# A nanobody interface on an ASPIC/UnbV domain

The surface covered by the binder lay toward the C-terminal end of the target, an ASPIC/UnbV domain-containing protein from an Acidobacteriota bacterium. It comprised short strands and neighbouring loops, with hydrophobic side chains set among basic ones. The binder was a 124-residue nanobody. All structures were computed, and each effect on binding was inferred from how the modelled interface scored, not from measurement.

Target sequence: MNGPAYLLRNDGGNADHWMEIKTVGRESNRDGIGARVEVRTGAERQIDEVRSGGSYLSQNDLRLHFGLGSHVMVDEVTLRWPSGRVDRLRKVPANRLIIVEEGKGLVRAQP

Starting nanobody: QVQLQESGGGLEQAGDSLRLSCAASGLTISNYDMGWFRQAPGKEREFVAYINSNGRYAYYTNSVKGRFTISRDNAKNTVYLQMNSLKPEDTAVYYCARYNLVADIESEENVDYWGQGTQVTVSS

A model of the two together, with the target as the first chain:
């Protein structure tokens, strides 16, 4: 599966690092559908958008997945919400689900 | 009594090695990410090293990469910092830290427990 132009995906490589991001809207819709999320690792940037998933939908289906290759740390996560708000996280360790709430930033992390 | 207790600090010469230990009592570290910070005289406390809860992944400030190694033994409730090729610039009080929420590991904001600190002095 090919992602956005800046995304390199390794969906079969269990040695590669990863991050999953779940959005929780406040001013925006509760699931954060339409939020654009940019993940920066070194010189690489990856962007994805929270979308409702066609014919079926769950919280797990709304999570964004980023392959991080050899990076154990995300240098910056930028969330651009449908409301227009921008939230930023810095130096977030890889290999976990993070839950980000509009206006509050990181509210939970699950390895 | 809840505490993180560092040990192993001392006076060393440049080029020497030293191993710090951080033993936790009254709290568990096995499900928490851990780190080391340091504070040189007259300076703010700064991040040194981070290790995730199962010990597989570590991250270091640039000035110590390749010289320092963080590790942990969850069965002993202990975190270590192996410091090789010591430099006078490494002179500081070293603090063990437990993160409560892991965002911005270089910031003290997400640390919920600090050790008392152990002095490392490196002479030329």
């Amino acid at each position: 599966m090919n992602g956005p132009a800046y995304l390199l995906r390794n969906d079969g490589g269990n040695a590669d690092h990863w991050m999953e991001i779940k959005t929780v809207g406040r001013e925006s819709n509760r699931d954060g559908i339409g939020a654009r999320v940019e993940v920066r690792t070194g010189a690489e940037r990856q962007i994805d958008e929270v979308r409702s998933g066609g014919s079926y939908l769950s919280q797990n289906d709304l999570r964004l997945h980023f392959g991080l290759g050899s990076h154990v740390m995300v240098d910056e996560v930028t969330l651009r919400w449908p409301s227009g708000r921008v939230d930023r996280l810095r130096k977030v360790p890889a290999n976990r689900l993070i839950i980000v709430e509009e206006g509050k930033g990181l509210v939970r992390a699950q390895p | 009594q809840v505490q993180l207790q560092e040990s192993g600090g001392g006076l060393e010469q440049a080029g020497d090695s030293l191993r710090l230990s951080c033993a936790a009592s009254g709290l568990t570290i096995s499900n928490y990410d851990m780190g080391w910070f340091r504070q040189a005289p007259g300076k703010e406390r700064e991040f040194v090293a981070y290790i995730n809860s199962n010990g597989r992944y570590a991250y270091y400030t640039n000035s110590v990469k390749g010289r320092f190694t963080i590790s942990r033994d969850n069965a002993k409730n202990t975190v270590y910092l192996q410091m090789n090729s010591l430099k006078p610039e490494d002179t500081a009080v070293y603090y063990c830290a437990r993160y409560n929420l892991v965002a911005d590991i270089e910031s003290e904001e997400n640390v919920d427990y600090w050790g008392q600190g152990t002095q490392v002095t490196v002479s030329s």

Residues are numbered sequentially along each chain, not by an antibody scheme. Each design was compared with its parent, the best design up to that point.

## The CDR2 tyrosines

The first design changed binder tyrosine 59 to tryptophan. The tyrosine had rested against target Met73 and hydrogen-bonded to target Lys91. The design ranked about level with the parent, which was retained. Its placement was uncertain, so whether the indole took over those contacts remained unknown.

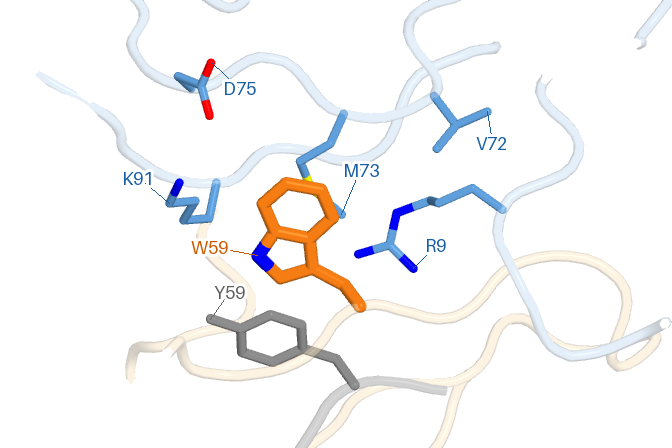
Tyrosine 59 to tryptophan near target Val72, Met73 and Lys91, with the old side chain gray, the new one orange and target residues blue. Only one of the repeated predictions is pictured each time, with dashes for its possible hydrogen bonds; only those that persist from model to model count as bonds in the text.

Binder tyrosine 50, which lay against target Pro93 and hydrogen-bonded to target Arg96, was changed to serine. This design underperformed in silico and could not be positioned reliably. Serine keeps a hydroxyl, but probably lacked both the reach for the arginine and a ring to cover the proline.

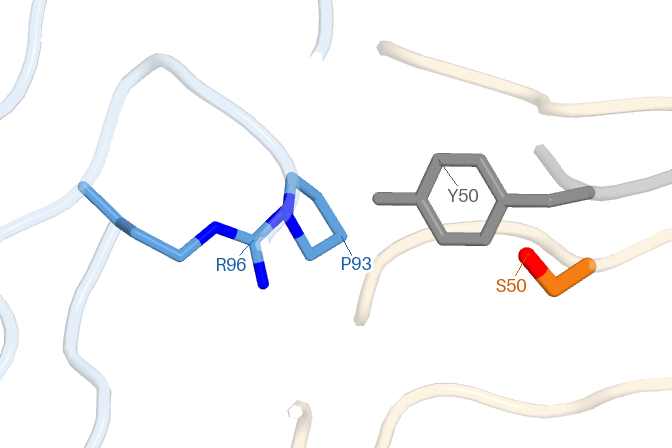
Tyrosine 50 to serine, with target Pro93 and Arg96.

## Along CDR3

Binder glutamate 106 had no consistent target contact when it was changed to histidine. The design ranked worse, with no dependable binding mode. The parent's contacts did not explain this, although losing an acid near a basic surface may have mattered.

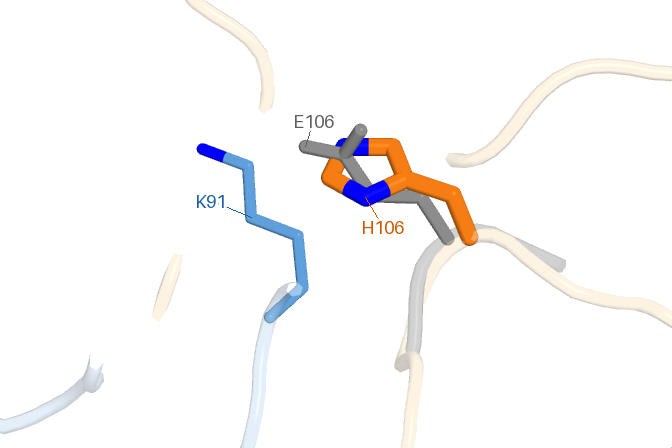
Glutamate 106 to histidine, laid onto the parent's pose, with target Lys91.

The same binder position was then changed from glutamate 106 to lysine. This too ranked below the parent, and the complex was poorly defined. A positive charge near target Lys91 would plausibly be repelled.

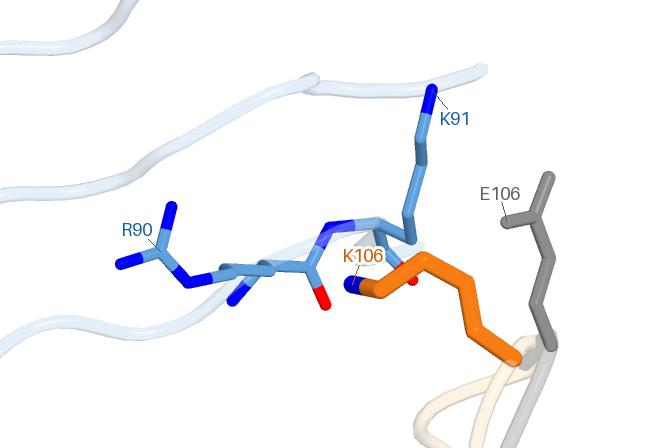
Glutamate 106 to lysine, laid onto the parent's pose, with target Arg90 and Lys91.

Next came binder isoleucine 105 to tryptophan, at a position that touched target Met73 and Pro93. The substitution lowered the ranking and left the docking uncertain. A rigid indole may have been too large for the space between these two residues.

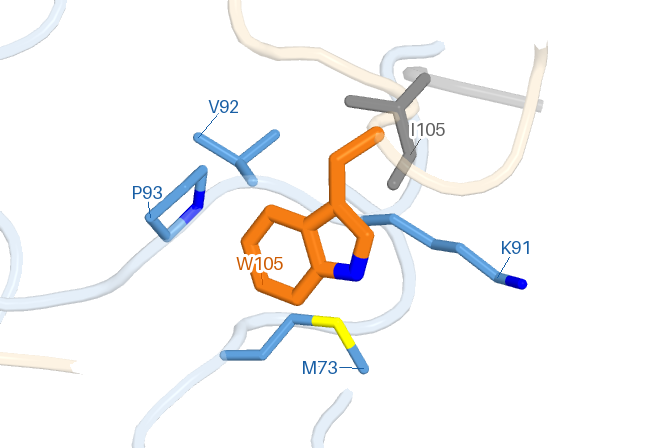
Isoleucine 105 to tryptophan, with target Met73, Lys91, Val92 and Pro93.

Binder valine 102, another neighbour of target Pro93, was changed to aspartate. The parent outperformed this design in silico, and no trustworthy arrangement emerged. Despite the basic surroundings, the local contact was nonpolar, and burying a carboxylate there was probably costly.

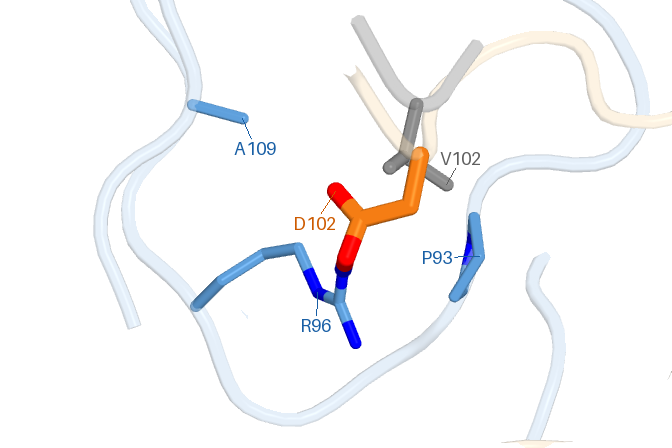
Valine 102 to aspartate, with target Pro93, Arg96 and Ala109.

## CDR2 beside target Val72 and Met73

The substitution of binder tyrosine 57 to arginine replaced a ring that had leaned on target His17 and Val72. It ranked worse, and the model did not settle on a placement. A flexible, charged side chain presumably covered the valine less well than an aromatic face.

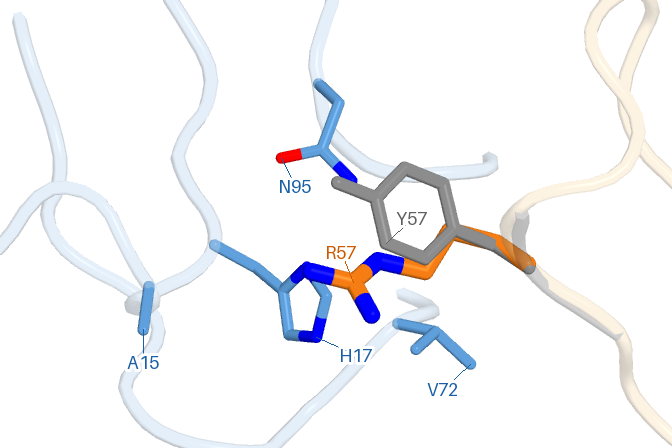
Tyrosine 57 to arginine, laid onto the parent's pose, with target Ala15, His17, Val72 and Asn95.

Binder tyrosine 59, the partner of target Met73 and Lys91, was next changed to aspartate. The design underperformed in silico, and its contacts could not be assigned reliably. Aspartate could in principle pair with the lysine, but the tolerance of tryptophan suggested that a broad ring against the methionine mattered more.

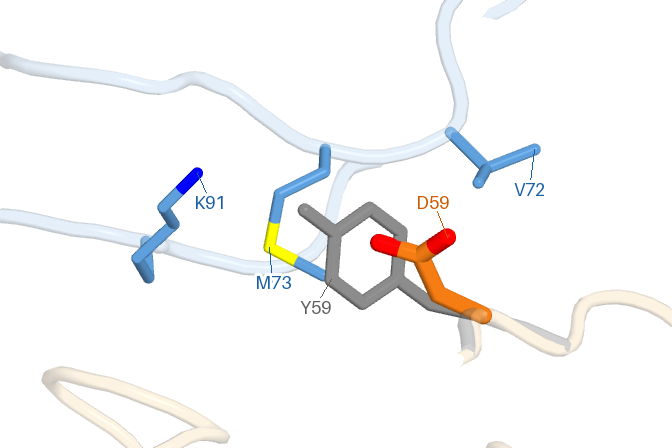
Tyrosine 59 to aspartate, laid onto the parent's pose, with target Val72, Met73 and Lys91.

## CDR1 and the centre of CDR3

One design combined three binder substitutions: aspartate 33 to isoleucine, aspartate 104 to glycine and isoleucine 105 to leucine. Asp33 had formed a salt bridge with target Arg96, Asp104 had made backbone-to-backbone hydrogen bonds with target Arg90 and Lys91, and Ile105 had touched target Met73 and Pro93. The combination ranked worse and lacked a well-defined pose. Loss of the salt bridge, a looser backbone or altered packing could each have been responsible.

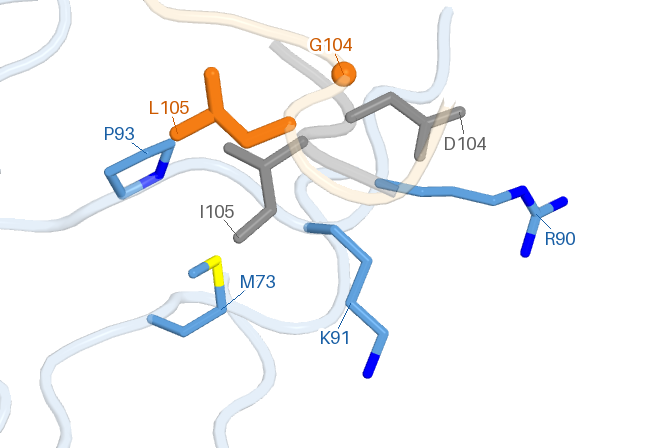
Isoleucine 105 to leucine and aspartate 104 to glycine, laid onto the parent's pose, with target Met73, Arg90, Lys91 and Pro93.

Changing binder valine 102 to isoleucine added one methylene to a side chain that met target Pro93. The ranking fell, and the binder's orientation became uncertain. Since the chemistry stayed nonpolar, limited room was a likely cause.

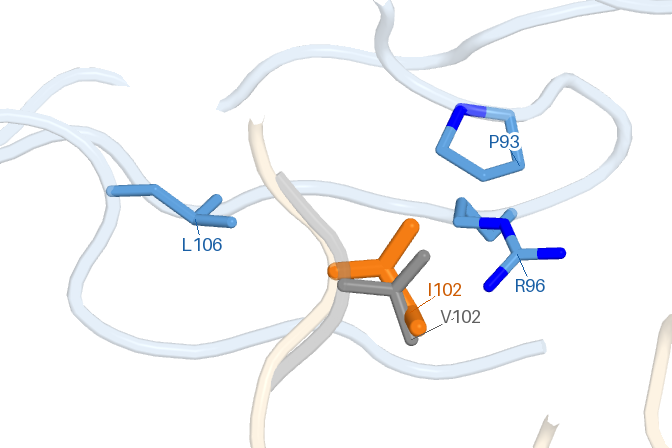
Valine 102 to isoleucine, laid onto the parent's pose, with target Pro93, Arg96 and Leu106.

Binder alanine 103, which sat against target Leu106, was changed to methionine. This design also ranked beneath the parent, without a credible model of its contacts. The long side chain may have exceeded the available space.

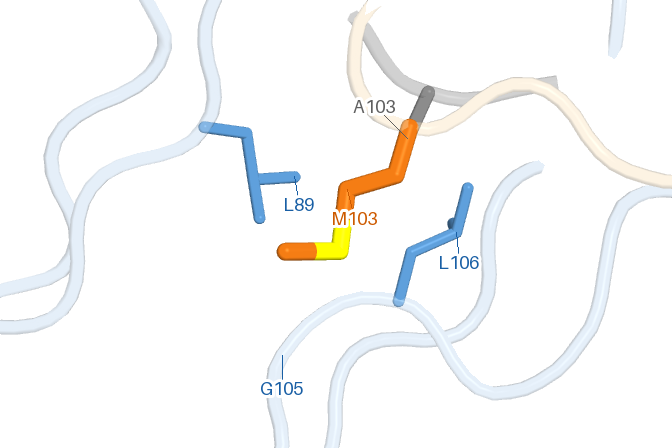
Alanine 103 to methionine, with target Leu89, Gly105 and Leu106.

## CDR2 and CDR3 across the patch

Three binder substitutions were then made together: tyrosine 57 to tryptophan, leucine 101 to phenylalanine and aspartate 104 to glutamine. Tyr57 had contacted target His17 and Val72, Leu101 had covered target Leu106, Val107 and Arg108, and Asp104 had bonded to the backbone of target Arg90 and Lys91. The design outperformed the parent in silico and replaced it.

The binder shifted on the target. Its Trp57 lay on target Val72, its Phe101 only grazed target Arg96 and Ala109, and its Gln104 rested on target Leu89 while hydrogen-bonding to the Arg90 backbone. Two unchanged binder residues traded partners: Val102 moved from target Pro93 to Leu106 and Arg108, and Ala103 from target Leu106 to Pro93. The new seating may have suited the strands better, but no single substitution could be credited.

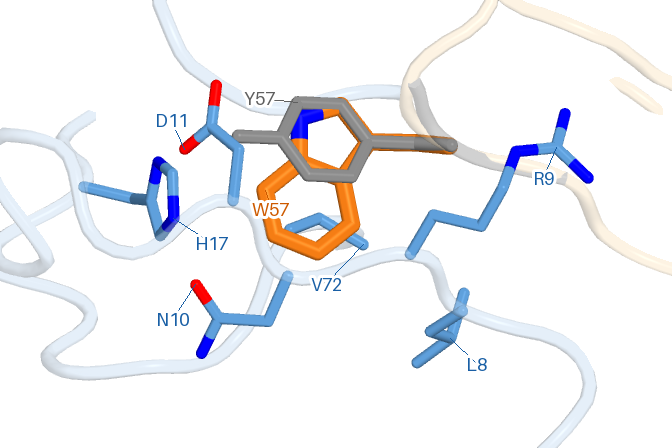
Tyrosine 57 to tryptophan, with the old binder laid onto the new pose, near target Arg9, Asp11, His17 and Val72.

In this new parent, binder isoleucine 51 was changed to valine, glycine 55 to alanine and tryptophan 57 to glutamine. Only the tryptophan had touched the target consistently, at Val72. The design ranked worse. Binder Gln57 still reached that valine, while Val51 and Ala55 made no lasting contact. A smaller, polar surface at position 57 was a plausible cause, though effects of the other two on loop shape could not be excluded.

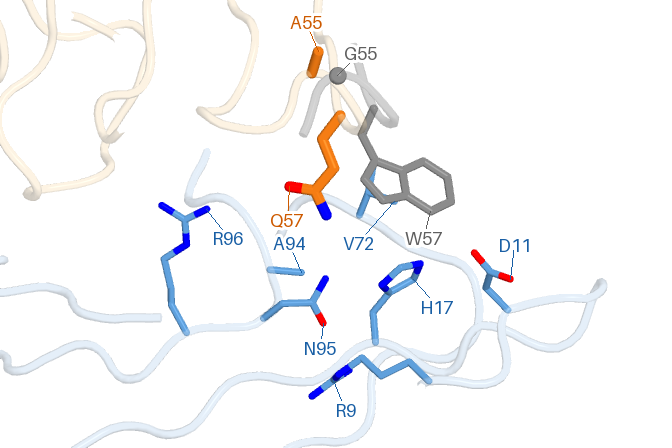
Tryptophan 57 to glutamine and glycine 55 to alanine, with target His17, Val72, Asn95 and Arg96.

## Around target Lys91, Pro93 and Leu106

Binder glutamate 106, which now lay against target Lys91, was changed to aspartate. The design ranked far worse, and its position on the target was unresolved. Because the charge was preserved, the result suggested that glutamate's length mattered, perhaps for reaching the lysine.

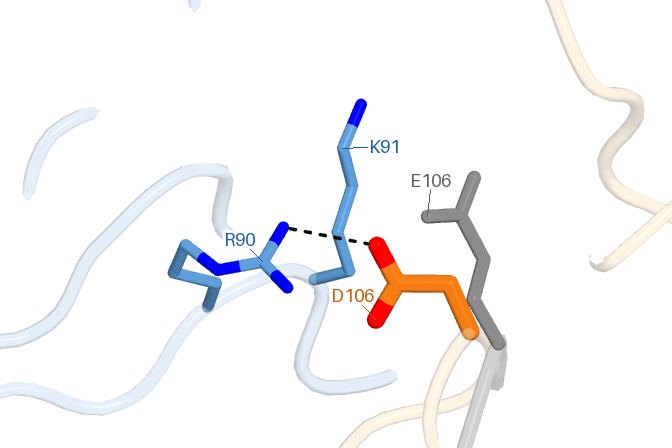
Glutamate 106 to aspartate, with target Arg90 and Lys91.

The next substitution was binder alanine 103 to valine, at the position now facing target Pro93. It ranked better and was carried forward. The valine kept the same partner, and its two methyl groups probably covered the proline more fully. Methionine had been tried here in the earlier pose, so both the compactness of valine and the changed surroundings may have contributed.

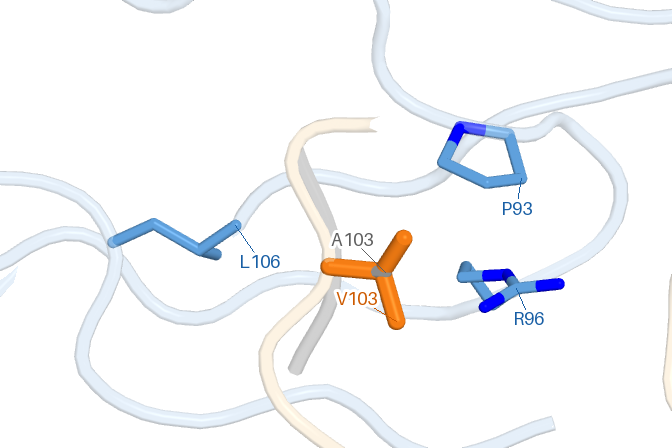
Alanine 103 to valine, with target Pro93, Arg96 and Leu106.

A further design changed binder arginine 56 to leucine, tyrosine 59 to glycine and glutamate 106 to tyrosine. Arg56 had no regular partner, Tyr59 had touched target Met73 and Lys91 and hydrogen-bonded to the latter, and Glu106 had also met that lysine. The design underperformed by a wide margin in silico, yielding no reliable complex. Replacing two partners of the lysine at once was a likely cause, although the three effects were inseparable.

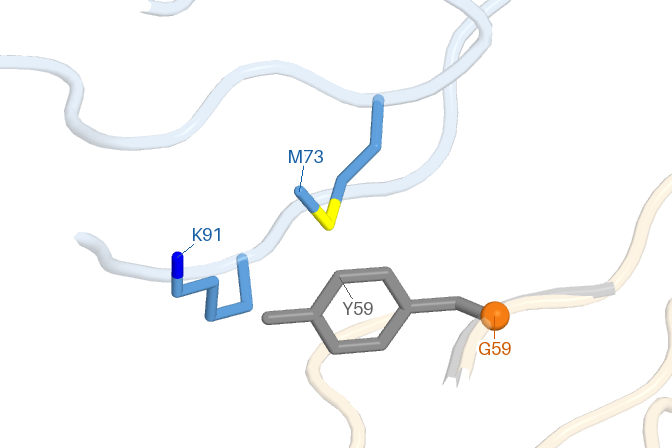
Tyrosine 59 to glycine, laid onto the parent's pose, with target Met73 and Lys91.

Binder valine 102, in contact with target Leu106 and Arg108, was changed to alanine. This design ranked far better and became the parent. Alanine retained both partners, while binder Phe101 gained a backbone hydrogen bond with target Arg96 and contacts with target Ala109 and Pro111. Binder Tyr59 lost its hydrogen bond to target Lys91. The smaller side chain probably let the loop settle closer, consistent with the poor showing of isoleucine and aspartate in the earlier pose.

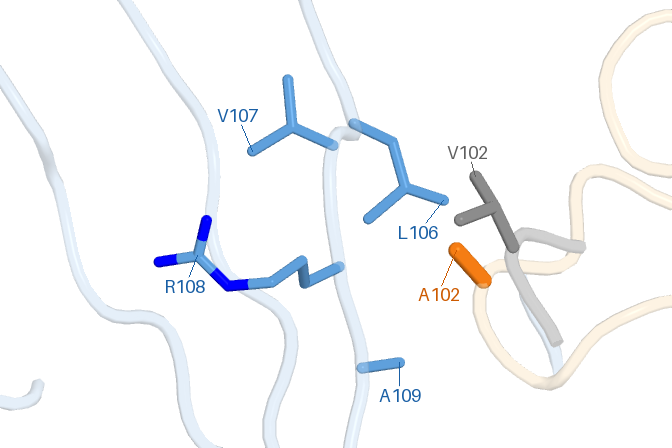
Valine 102 to alanine, with target Leu106, Val107, Arg108 and Ala109.

## What the target asks of a binder

That last design was the best overall. It ranked far better than the starting nanobody and had a confidently predicted interface, with Trp57, Phe101, Ala102, Val103 and Gln104 as its five new residues.

Final nanobody: QVQLQESGGGLEQAGDSLRLSCAASGLTISNYDMGWFRQAPGKEREFVAYINSNGRWAYYTNSVKGRFTISRDNAKNTVYLQMNSLKPEDTAVYYCARYNFAVQIESEENVDYWGQGTQVTVSS

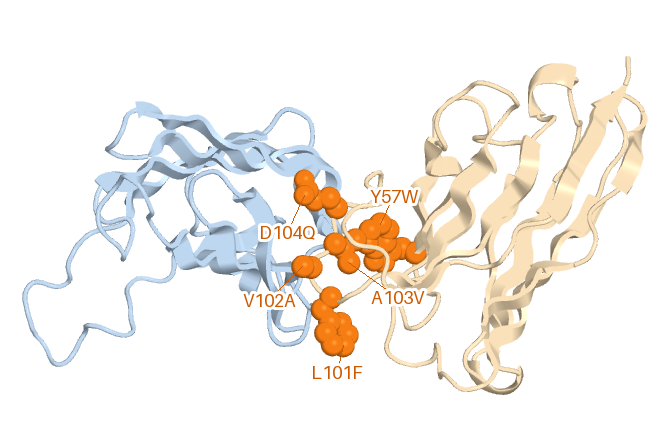
The final complex, with the target pale blue, the binder pale orange and the side chains that differ from the start as orange spheres.

The predictions favored aromatic CDR2 residues over the target's hydrophobic patch: binder Tyr50 on Pro93, Trp57 on Val72, Met73 and Pro93, and Tyr59 on Met73 and Lys91. In CDR3 they favored closely sized nonpolar side chains, with alanine at 102 against target Leu106 and Arg108, valine at 103 on target Pro93, and isoleucine at 105 against target Met73, Lys91 and Pro93.

The favored design also engaged the target's backbone, at Arg90 through binder Gln104 and at Lys91 through the main chain of binder Ile105. Binder Asp33 and the Phe101 backbone held target Arg96, and a full-length glutamate at binder position 106 met target Lys91. The separate worth of Asp33, Trp57, Phe101 and Gln104 remained untested, since those choices were varied only in combination.

The predictions disfavored trading the CDR2 rings for small or charged residues, placing an acid or extra bulk at binder position 102, putting methionine at 103 or tryptophan at 105, and replacing Glu106, even with aspartate.